# Designing a nanobody against a Streptomyces DUF4913 protein

The target is a DUF4913 domain-containing protein from Streptomyces, possibly just one domain of it.

Target sequence: MLYLGGHDYEDALFQLVEWTHNVLLPVYGREVTSTALWCSRWWEHPEAVAQLHGLWLAWAELSNPAQDMTGPAAWHRDFLGPVMATLRDPMGPFAGCKPGNHRPKDVPQMESPFVAADG

The binder is a 124-residue nanobody, with this starting sequence: QVQLQESGGGLVQAGDSLRLSCAASGRTSEIYAIGWFRQAPGKEREFVAGIEWSDGITHYADFVKGRFTISRDNVKNTVYLQMNSLKPEDTAVYYCAALVVPIYTDRAKHYKYWGQGTQVTVSS

Folding the sequences together gives this model.
Amino acid sequence: MLYLGGHDYEDALFQLVEWTHNVLLPVYGREVTSTALWCSRWWEHPEAVAQLHGLWLAWAELSNPAQDMTGPAAWHRDFLGPVMATLRDPMGPFAGCKPGNHRPKDVPQMESPFVAADG
Amino acid sequence: QVQLQESGGGLVQAGDSLRLSCAASGRTSEIYAIGWFRQAPGKEREFVAGIEWSDGITHYADFVKGRFTISRDNVKNTVYLQMNSLKPEDTAVYYCAALVVPIYTDRAKHYKYWGQGTQVTVSS
């Protein structure tokens, strides 16, 4: 979803929420702990949205056995595992969020790699 | 399954007030927000006002300019639209709609359940 803006972003986000809440989390969701995080407002974390969108696209590609009978296994190994491990990491996109308490993150300071003008 | 029923429409004079009601029944725990939309003949359906179900945060279209107030009765699962200082331009069929995805939006396309509408006619 990094390439989308405005109404196109909103439309894709609504579809992603539908898939995440009705397909992904009912099957693969886990209890939230201090070592396995999940923010209940995950759509307010752009990094999580980007990761879950990629996971959803990979699921659409790999879940059709007519294209590749090994696709479902590859999805679990190559995409589901790494994506969910990243999201659940205590130092990951949901760091600082607690049950019922979403915390927006600060971005790192961005400096120019070019020499500053004179003072 | 969420069912929505509007009431309170009618014929009034410019400057008058009306209160619309939207009664929700069925799986009302599904509701994230209720929105009021309106559609005049030959025009597209447009957002009027919305209220988020659990925290009561309200949203208004720019043309409302404080004339309309949306509110909720938590016990009765009913949302009200108080419309004051009505103008002929407010003449439309008014619909309530339910948003069931936990992301607020005022775009009608994302509302899953719709009432049948109530006519509001404002004569000059």

The site is mostly helical. On the target, Leu13, Phe14, Val17 and Trp43 offer a hydrophobic surface, Glu10 and Asp11 form an acidic patch, and Arg41 sits in a loop. The nanobody initially engages the site mainly through CDR3. Numbering is sequential along each chain and follows no antibody scheme.

All structures and effects here come from computational predictions, and none is measured. Each mutant is built on the current lead, the best design so far, and compared with it.

## CDR3 at the hydrophobic surface and acidic patch

Q: Are I103V, R107D and K109R together likely to hurt the interaction?

A: Yes, predicted binding falls sharply. In the current lead, binder Ile103 rests against the hydrophobic surface, Arg107 forms salt bridges with target Glu10 and Asp11, and binder Lys109 also pairs with Asp11. The mutant has no reliable pose. Placing aspartate beside the acidic patch plausibly causes repulsion, though the other edits may contribute.

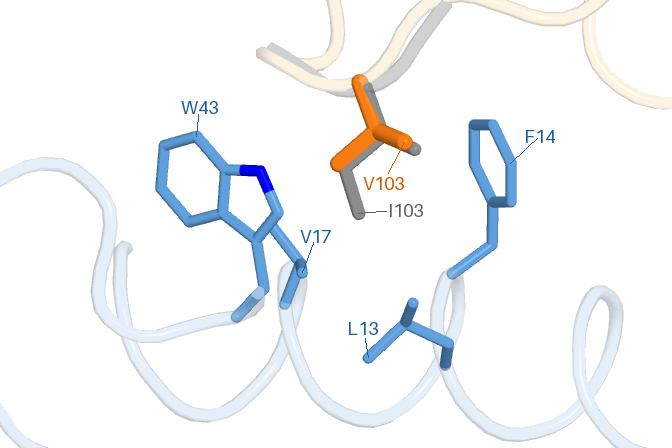
I103V, overlaid on the earlier design's pose, near target Leu13, Phe14, Val17 and Trp43, with the old side chain gray, the new one orange and target residues blue. These views use one predicted model apiece and draw its polar contacts as dashes; the text follows the consensus of the predictions, so the two can differ.

Q: Give me a call on L99P with R107N: keep, cut or indifferent?

A: Cut; modelled binding is far worse, and the nanobody cannot be placed with confidence. Binder Leu99 normally touches target Phe14, and proline may distort the start of CDR3. Asparagine lacks the charge that Arg107 brings to the acidic patch.

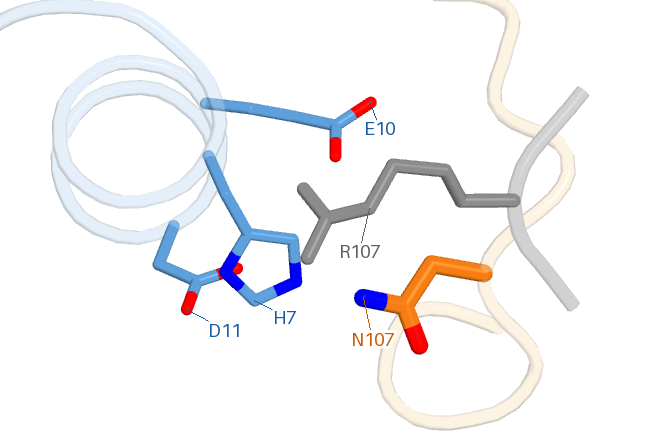
R107N beside target His7, Glu10 and Asp11.

Q: Do V101T and I103P raise, lower or preserve binding?

A: They raise predicted binding, and this mutant becomes the current lead. Binder Val101 lay against target Phe14 and Val17, whereas threonine only grazes Phe14. Pro103 retains target Leu13, Phe14 and Trp43 but gives up Val17, and binder His110 stops packing against target Glu10. These losses do not explain the gain; proline may stiffen the loop in a useful shape.

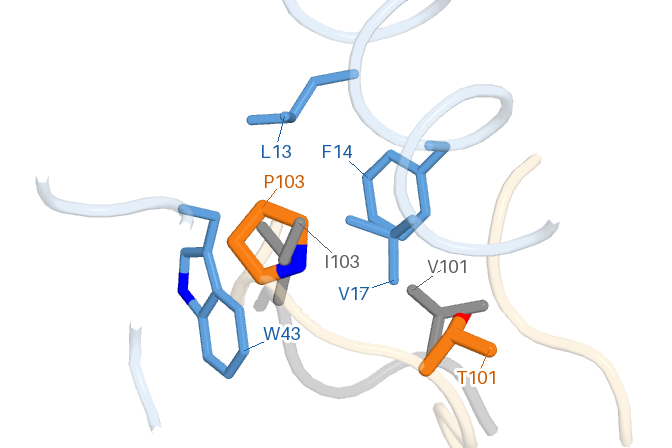
I103P and V101T with target Leu13, Phe14, Val17 and Trp43.

Q: Could you tell me whether T101L, P102E and R107K are likely to hurt binding?

A: Yes, the predicted loss is large, with no dependable pose. Glutamate puts a charge where binder Pro102 nestles against target Val17, His21 and Trp43. Lysine keeps the charge of Arg107 but not its broad hydrogen-bonding tip, and leucine enlarges the lightly engaged position 101. Any of these could be responsible.

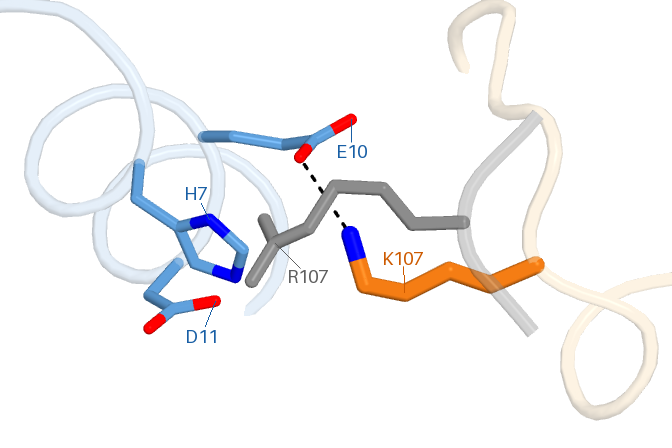
R107K near target His7, Glu10 and Asp11.

Q: Keep, cut or indifferent on L99W with P103Y?

A: Cut; computed binding is much weaker. Binder Leu99 and Pro103 both contact target Phe14 in the current lead. With large aromatics in their places, no convincing complex emerges, perhaps because the rings crowd the interface.

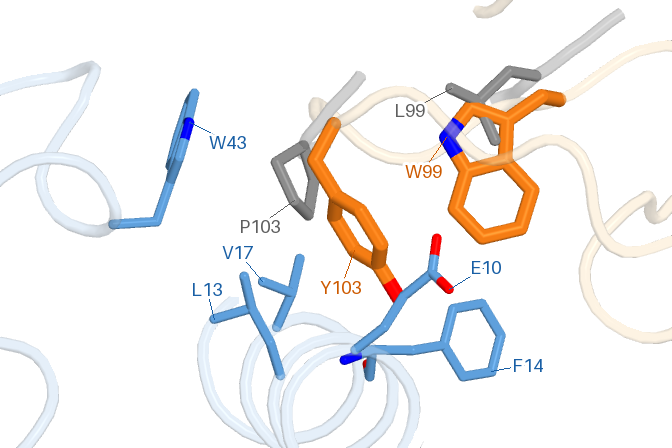
P103Y and L99W with target Glu10, Leu13, Phe14, Val17 and Trp43.

## CDR1 and CDR3 around target Trp43 and Glu10

Q: Indicate whether Y32F, Y104F and D106H raise, lower or preserve binding.

A: They raise it in the prediction, and all three carry forward. In CDR1, Tyr32 hydrogen-bonded to target Arg41; phenylalanine, lacking the hydroxyl, leans on target Trp43 instead. Binder Asp55 gains a salt bridge to Arg41. Positions 104 and 106 make no stable target contact before or after, though removing an aspartate may suit this acidic site. The credit cannot be divided.

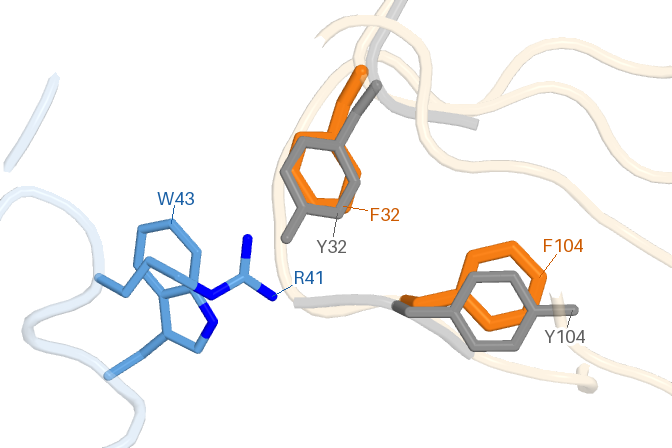
Y32F and Y104F, shown with target Arg41 and Trp43.

Q: Is P102A with T105G likely to hurt the interaction?

A: Yes, modelled binding drops steeply. Ala102 keeps target Trp43 but no longer reaches Val17 or His21. Binder Thr105 hydrogen-bonded to target Glu10 and touched Phe14, while glycine only brushes Glu10. Binder Pro103 picks up Val17, and His106 and Arg107 gain backbone hydrogen bonds to Glu10, but Arg107 loses its salt bridge there. Both edits may loosen the loop.

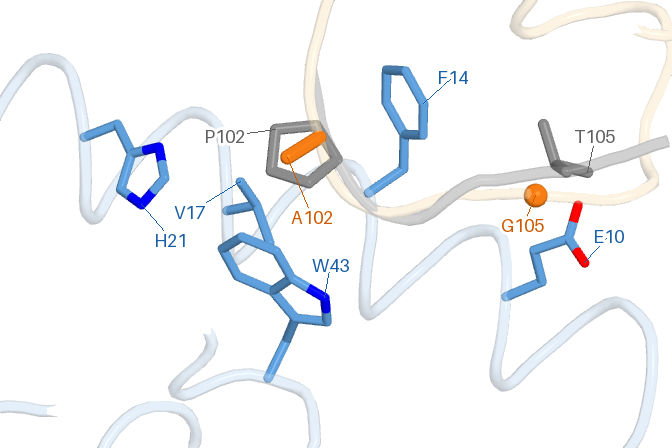
P102A and T105G with target Glu10, Phe14, Val17, His21 and Trp43.

Q: What is your call on F32T with T105S: keep, cut or indifferent?

A: Cut; predicted binding is far worse. Thr32 loses the contact with target Trp43, and Ser105 barely reaches target Glu10. Binder Glu52 loses its salt bridge to target Arg41, while binder Leu99 and Pro102 leave target Phe14 and Val17, respectively. New hydrogen bonds, from binder Thr101 to target Glu18 and binder His106 to Glu10, apparently cannot compensate.

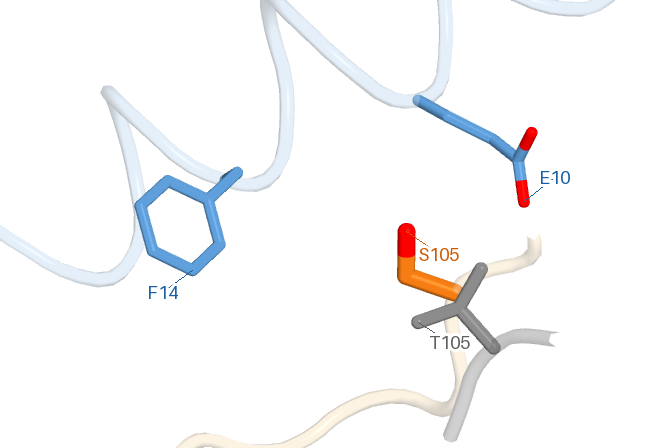
T105S beside target Glu10 and Phe14.

Q: Do F32W, P103T and K109N raise, lower or preserve binding?

A: They lower predicted binding greatly, leaving no trustworthy pose. Tryptophan may be too bulky where binder Phe32 meets target Trp43. Threonine brings a polar group to the hydrophobic surface, and asparagine cannot replace the salt bridge from binder Lys109 to target Asp11.

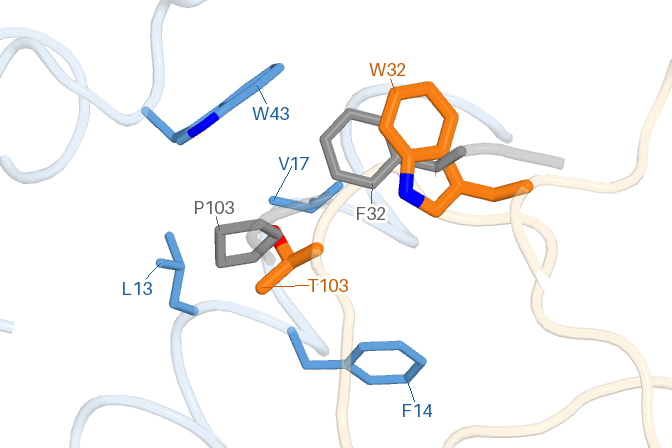
P103T and F32W with target Leu13, Phe14, Val17 and Trp43.

Q: Would P102M with R107Q be likely to hurt binding?

A: Yes, the expected loss is large, and the pose becomes uncertain. Methionine is hydrophobic but lacks the rigid ring that binder Pro102 sets against target Val17, His21 and Trp43. Glutamine removes the charge facing the acidic patch.

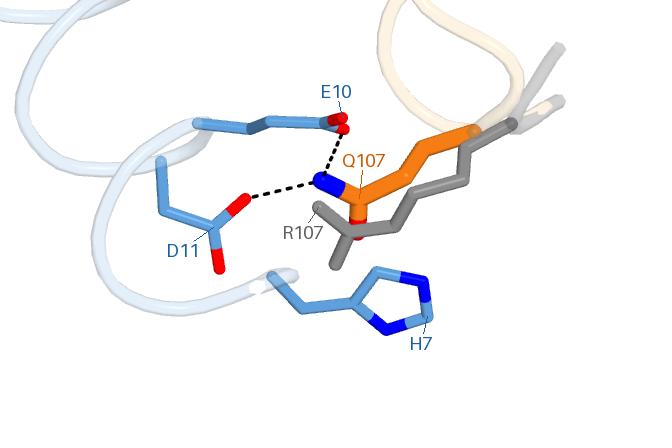
R107Q near target His7, Glu10 and Asp11.

## CDR2 at target Arg41, and the middle of CDR3

Q: Give me a call on D55R with P102F: keep, cut or indifferent?

A: Cut; computed binding worsens greatly, and no credible pose remains. In CDR2, Asp55 pairs with target Arg41, so arginine would turn attraction into repulsion. Phenylalanine may also overfill the space binder Pro102 occupies.

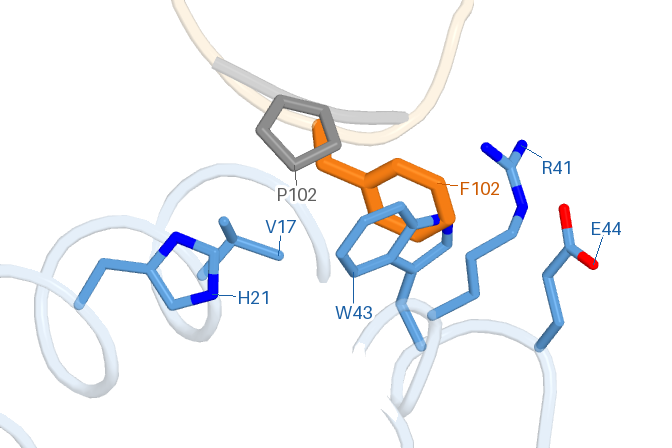
P102F, overlaid on the earlier design's pose, with target Val17, His21, Arg41, Trp43 and Glu44.

Q: Do E52R and P103L raise, lower or preserve binding?

A: They lower it in the prediction. Leu103 keeps proline's hydrophobic partners and adds target Val17. However, Arg52 in CDR2 loses the salt bridge that glutamate made with target Arg41. Binder Asp55 loses its bridge too, and Phe32 leaves target Trp43. Releasing this edge of the site seems to outweigh the extra packing.

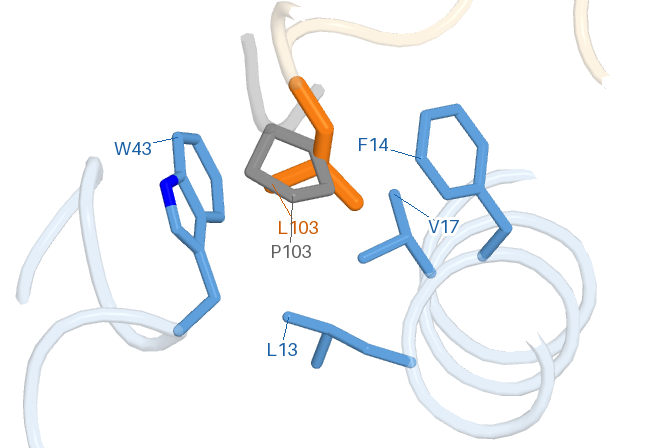
P103L against target Leu13, Phe14, Val17 and Trp43.

Q: Are P103F, H106S and Y111F likely to hurt the interaction?

A: Yes, predicted binding is far weaker. Phe103 also adds target Val17, while binder positions 106 and 111 lack stable target contacts before and after. Binder Phe32 leaves target Trp43, and both Glu52 and Asp55 disengage from target Arg41. A larger residue at 103 may shift the nanobody away from that edge.

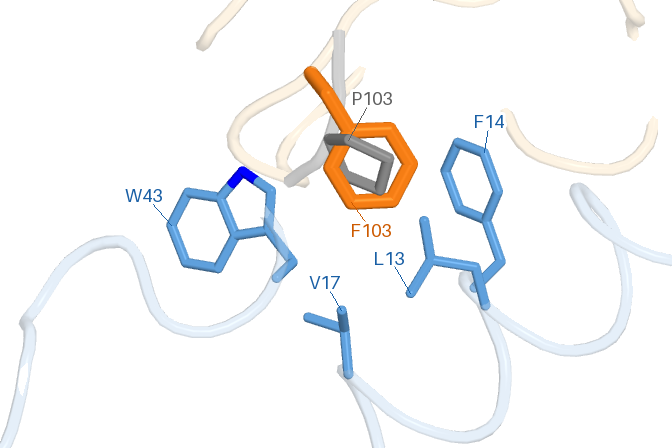
P103F against target Leu13, Phe14, Val17 and Trp43.

Q: Keep, cut or indifferent on P103L with R107Q?

A: Cut; modelled binding falls heavily, with no reliable pose. Leu103 still allowed a pose when paired with E52R. That points toward the loss of binder Arg107's salt bridges to target Glu10 and Asp11, without isolating it.

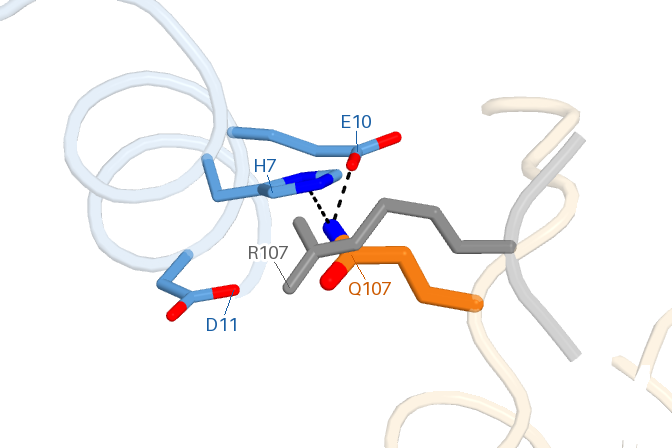
R107Q with target His7, Glu10 and Asp11.

Q: Indicate whether I57R and T105L raise, lower or preserve binding.

A: They raise predicted binding, and this mutant is now the current lead. In CDR2, Ile57 only skimmed target Arg41. Arginine forms a salt bridge with target Glu44, despite lying near Arg41's like charge.

Leu105 gives up threonine's contacts with target Glu10 and Phe14, and binder Leu99 and Pro103 also leave Phe14. In exchange, binder Thr101 packs against and hydrogen-bonds to target Glu18, and binder Phe104 meets target Tyr9. The new bridge and a resettled CDR3 may both help.

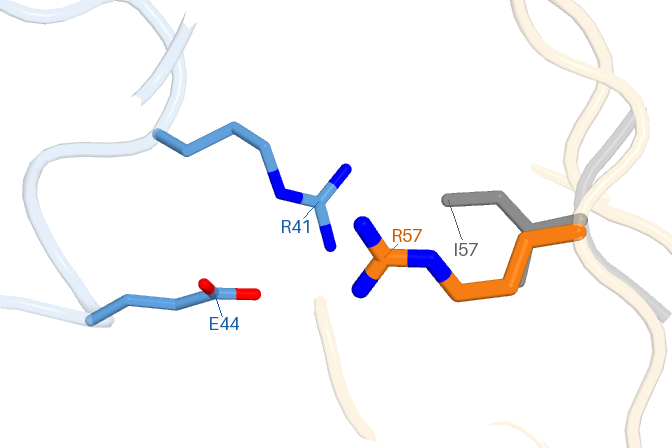
I57R with target Arg41 and Glu44.

## The charged flanks and target Phe14

Q: Could you tell me whether K109H with H110N is likely to hurt binding?

A: Yes, the predicted drop is large. Shorter, mostly neutral histidine only grazes target Asp11, where binder Lys109 made a salt bridge. Asn110 keeps target Phe14 but loses His110's hydrogen bond to Asp11 and its contact with Glu10. Binder Arg107 also stops packing against target His7. The hold on the acidic patch appears weakened.

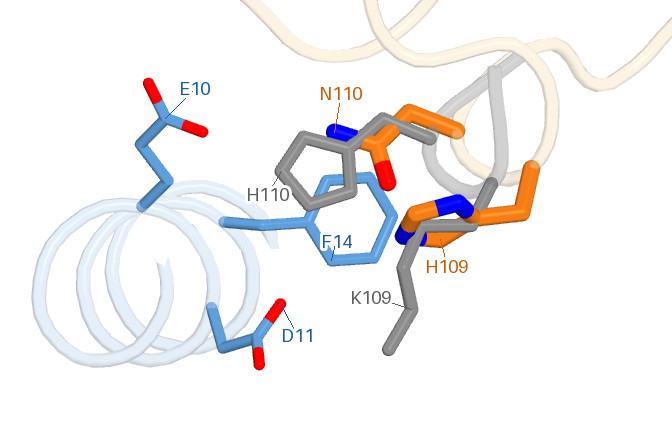
H110N and K109H with target Glu10, Asp11 and Phe14.

Q: Your call on E52S, R57H and T101P: keep, cut or indifferent?

A: Cut; computed binding is far worse. Binder Ser52 and His57 make no stable contact, losing the salt bridges to target Arg41 and Glu44. Pro101 still touches target Phe14 and Glu18, but loses Val17 and, lacking a hydroxyl, the hydrogen bond to Glu18.

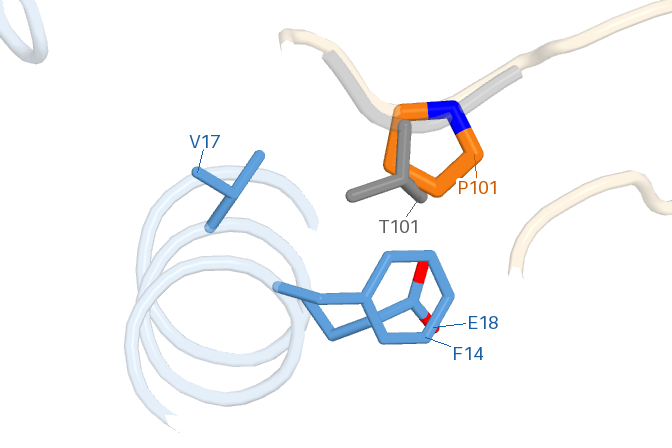
T101P with target Phe14, Val17 and Glu18.

## What this target wants

The best design carries Y32F, I57R, V101T, I103P, Y104F, T105L and D106H. It has a confidently modelled interface and is predicted to bind far better than the start.

Its sequence: QVQLQESGGGLVQAGDSLRLSCAASGRTSEIFAIGWFRQAPGKEREFVAGIEWSDGRTHYADFVKGRFTISRDNVKNTVYLQMNSLKPEDTAVYYCAALVTPPFLHRAKHYKYWGQGTQVTVSS

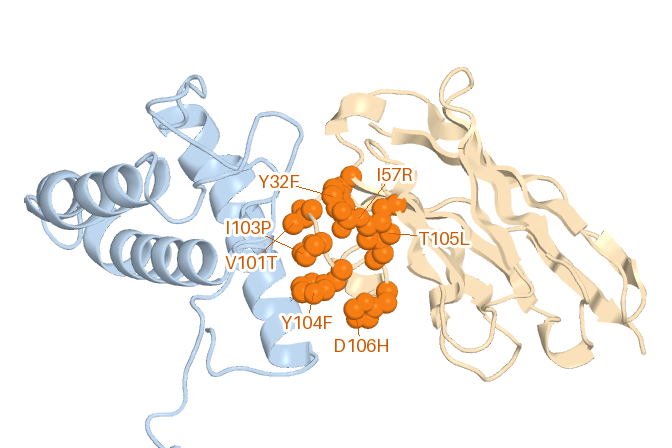
The whole final complex, with the target pale blue, the binder pale orange and side chains that differ from the start as orange spheres.

Every mutant combines edits, so single-position preferences are inferences.

At the acidic patch, the predictions favor binder Arg107 and Lys109 for salt bridges, with His106 and His110 hydrogen-bonding to target Glu10 and Asp11, respectively. Every mutant replacing Arg107, even with lysine, loses its pose.

On the hydrophobic surface, they favor compact, rigid prolines at binder positions 102 and 103. Binder Phe32 flanks these on target Trp43, and Phe104 on target Tyr9 and Leu13. Binder Thr101 combines packing with a hydroxyl for target Glu18. At binder position 105, leucine is accepted without stable contact, while mutants carrying glycine or serine fare poorly.

In CDR2, they favor complementary charges: binder Glu52 for target Arg41, and binder Arg57 for target Glu44.

The predictions discourage removing positive charge opposite the acidic patch, reversing the binder's charges at 52 or 55, and putting bulky aromatics at 102 or 103, even when they add hydrophobic contact.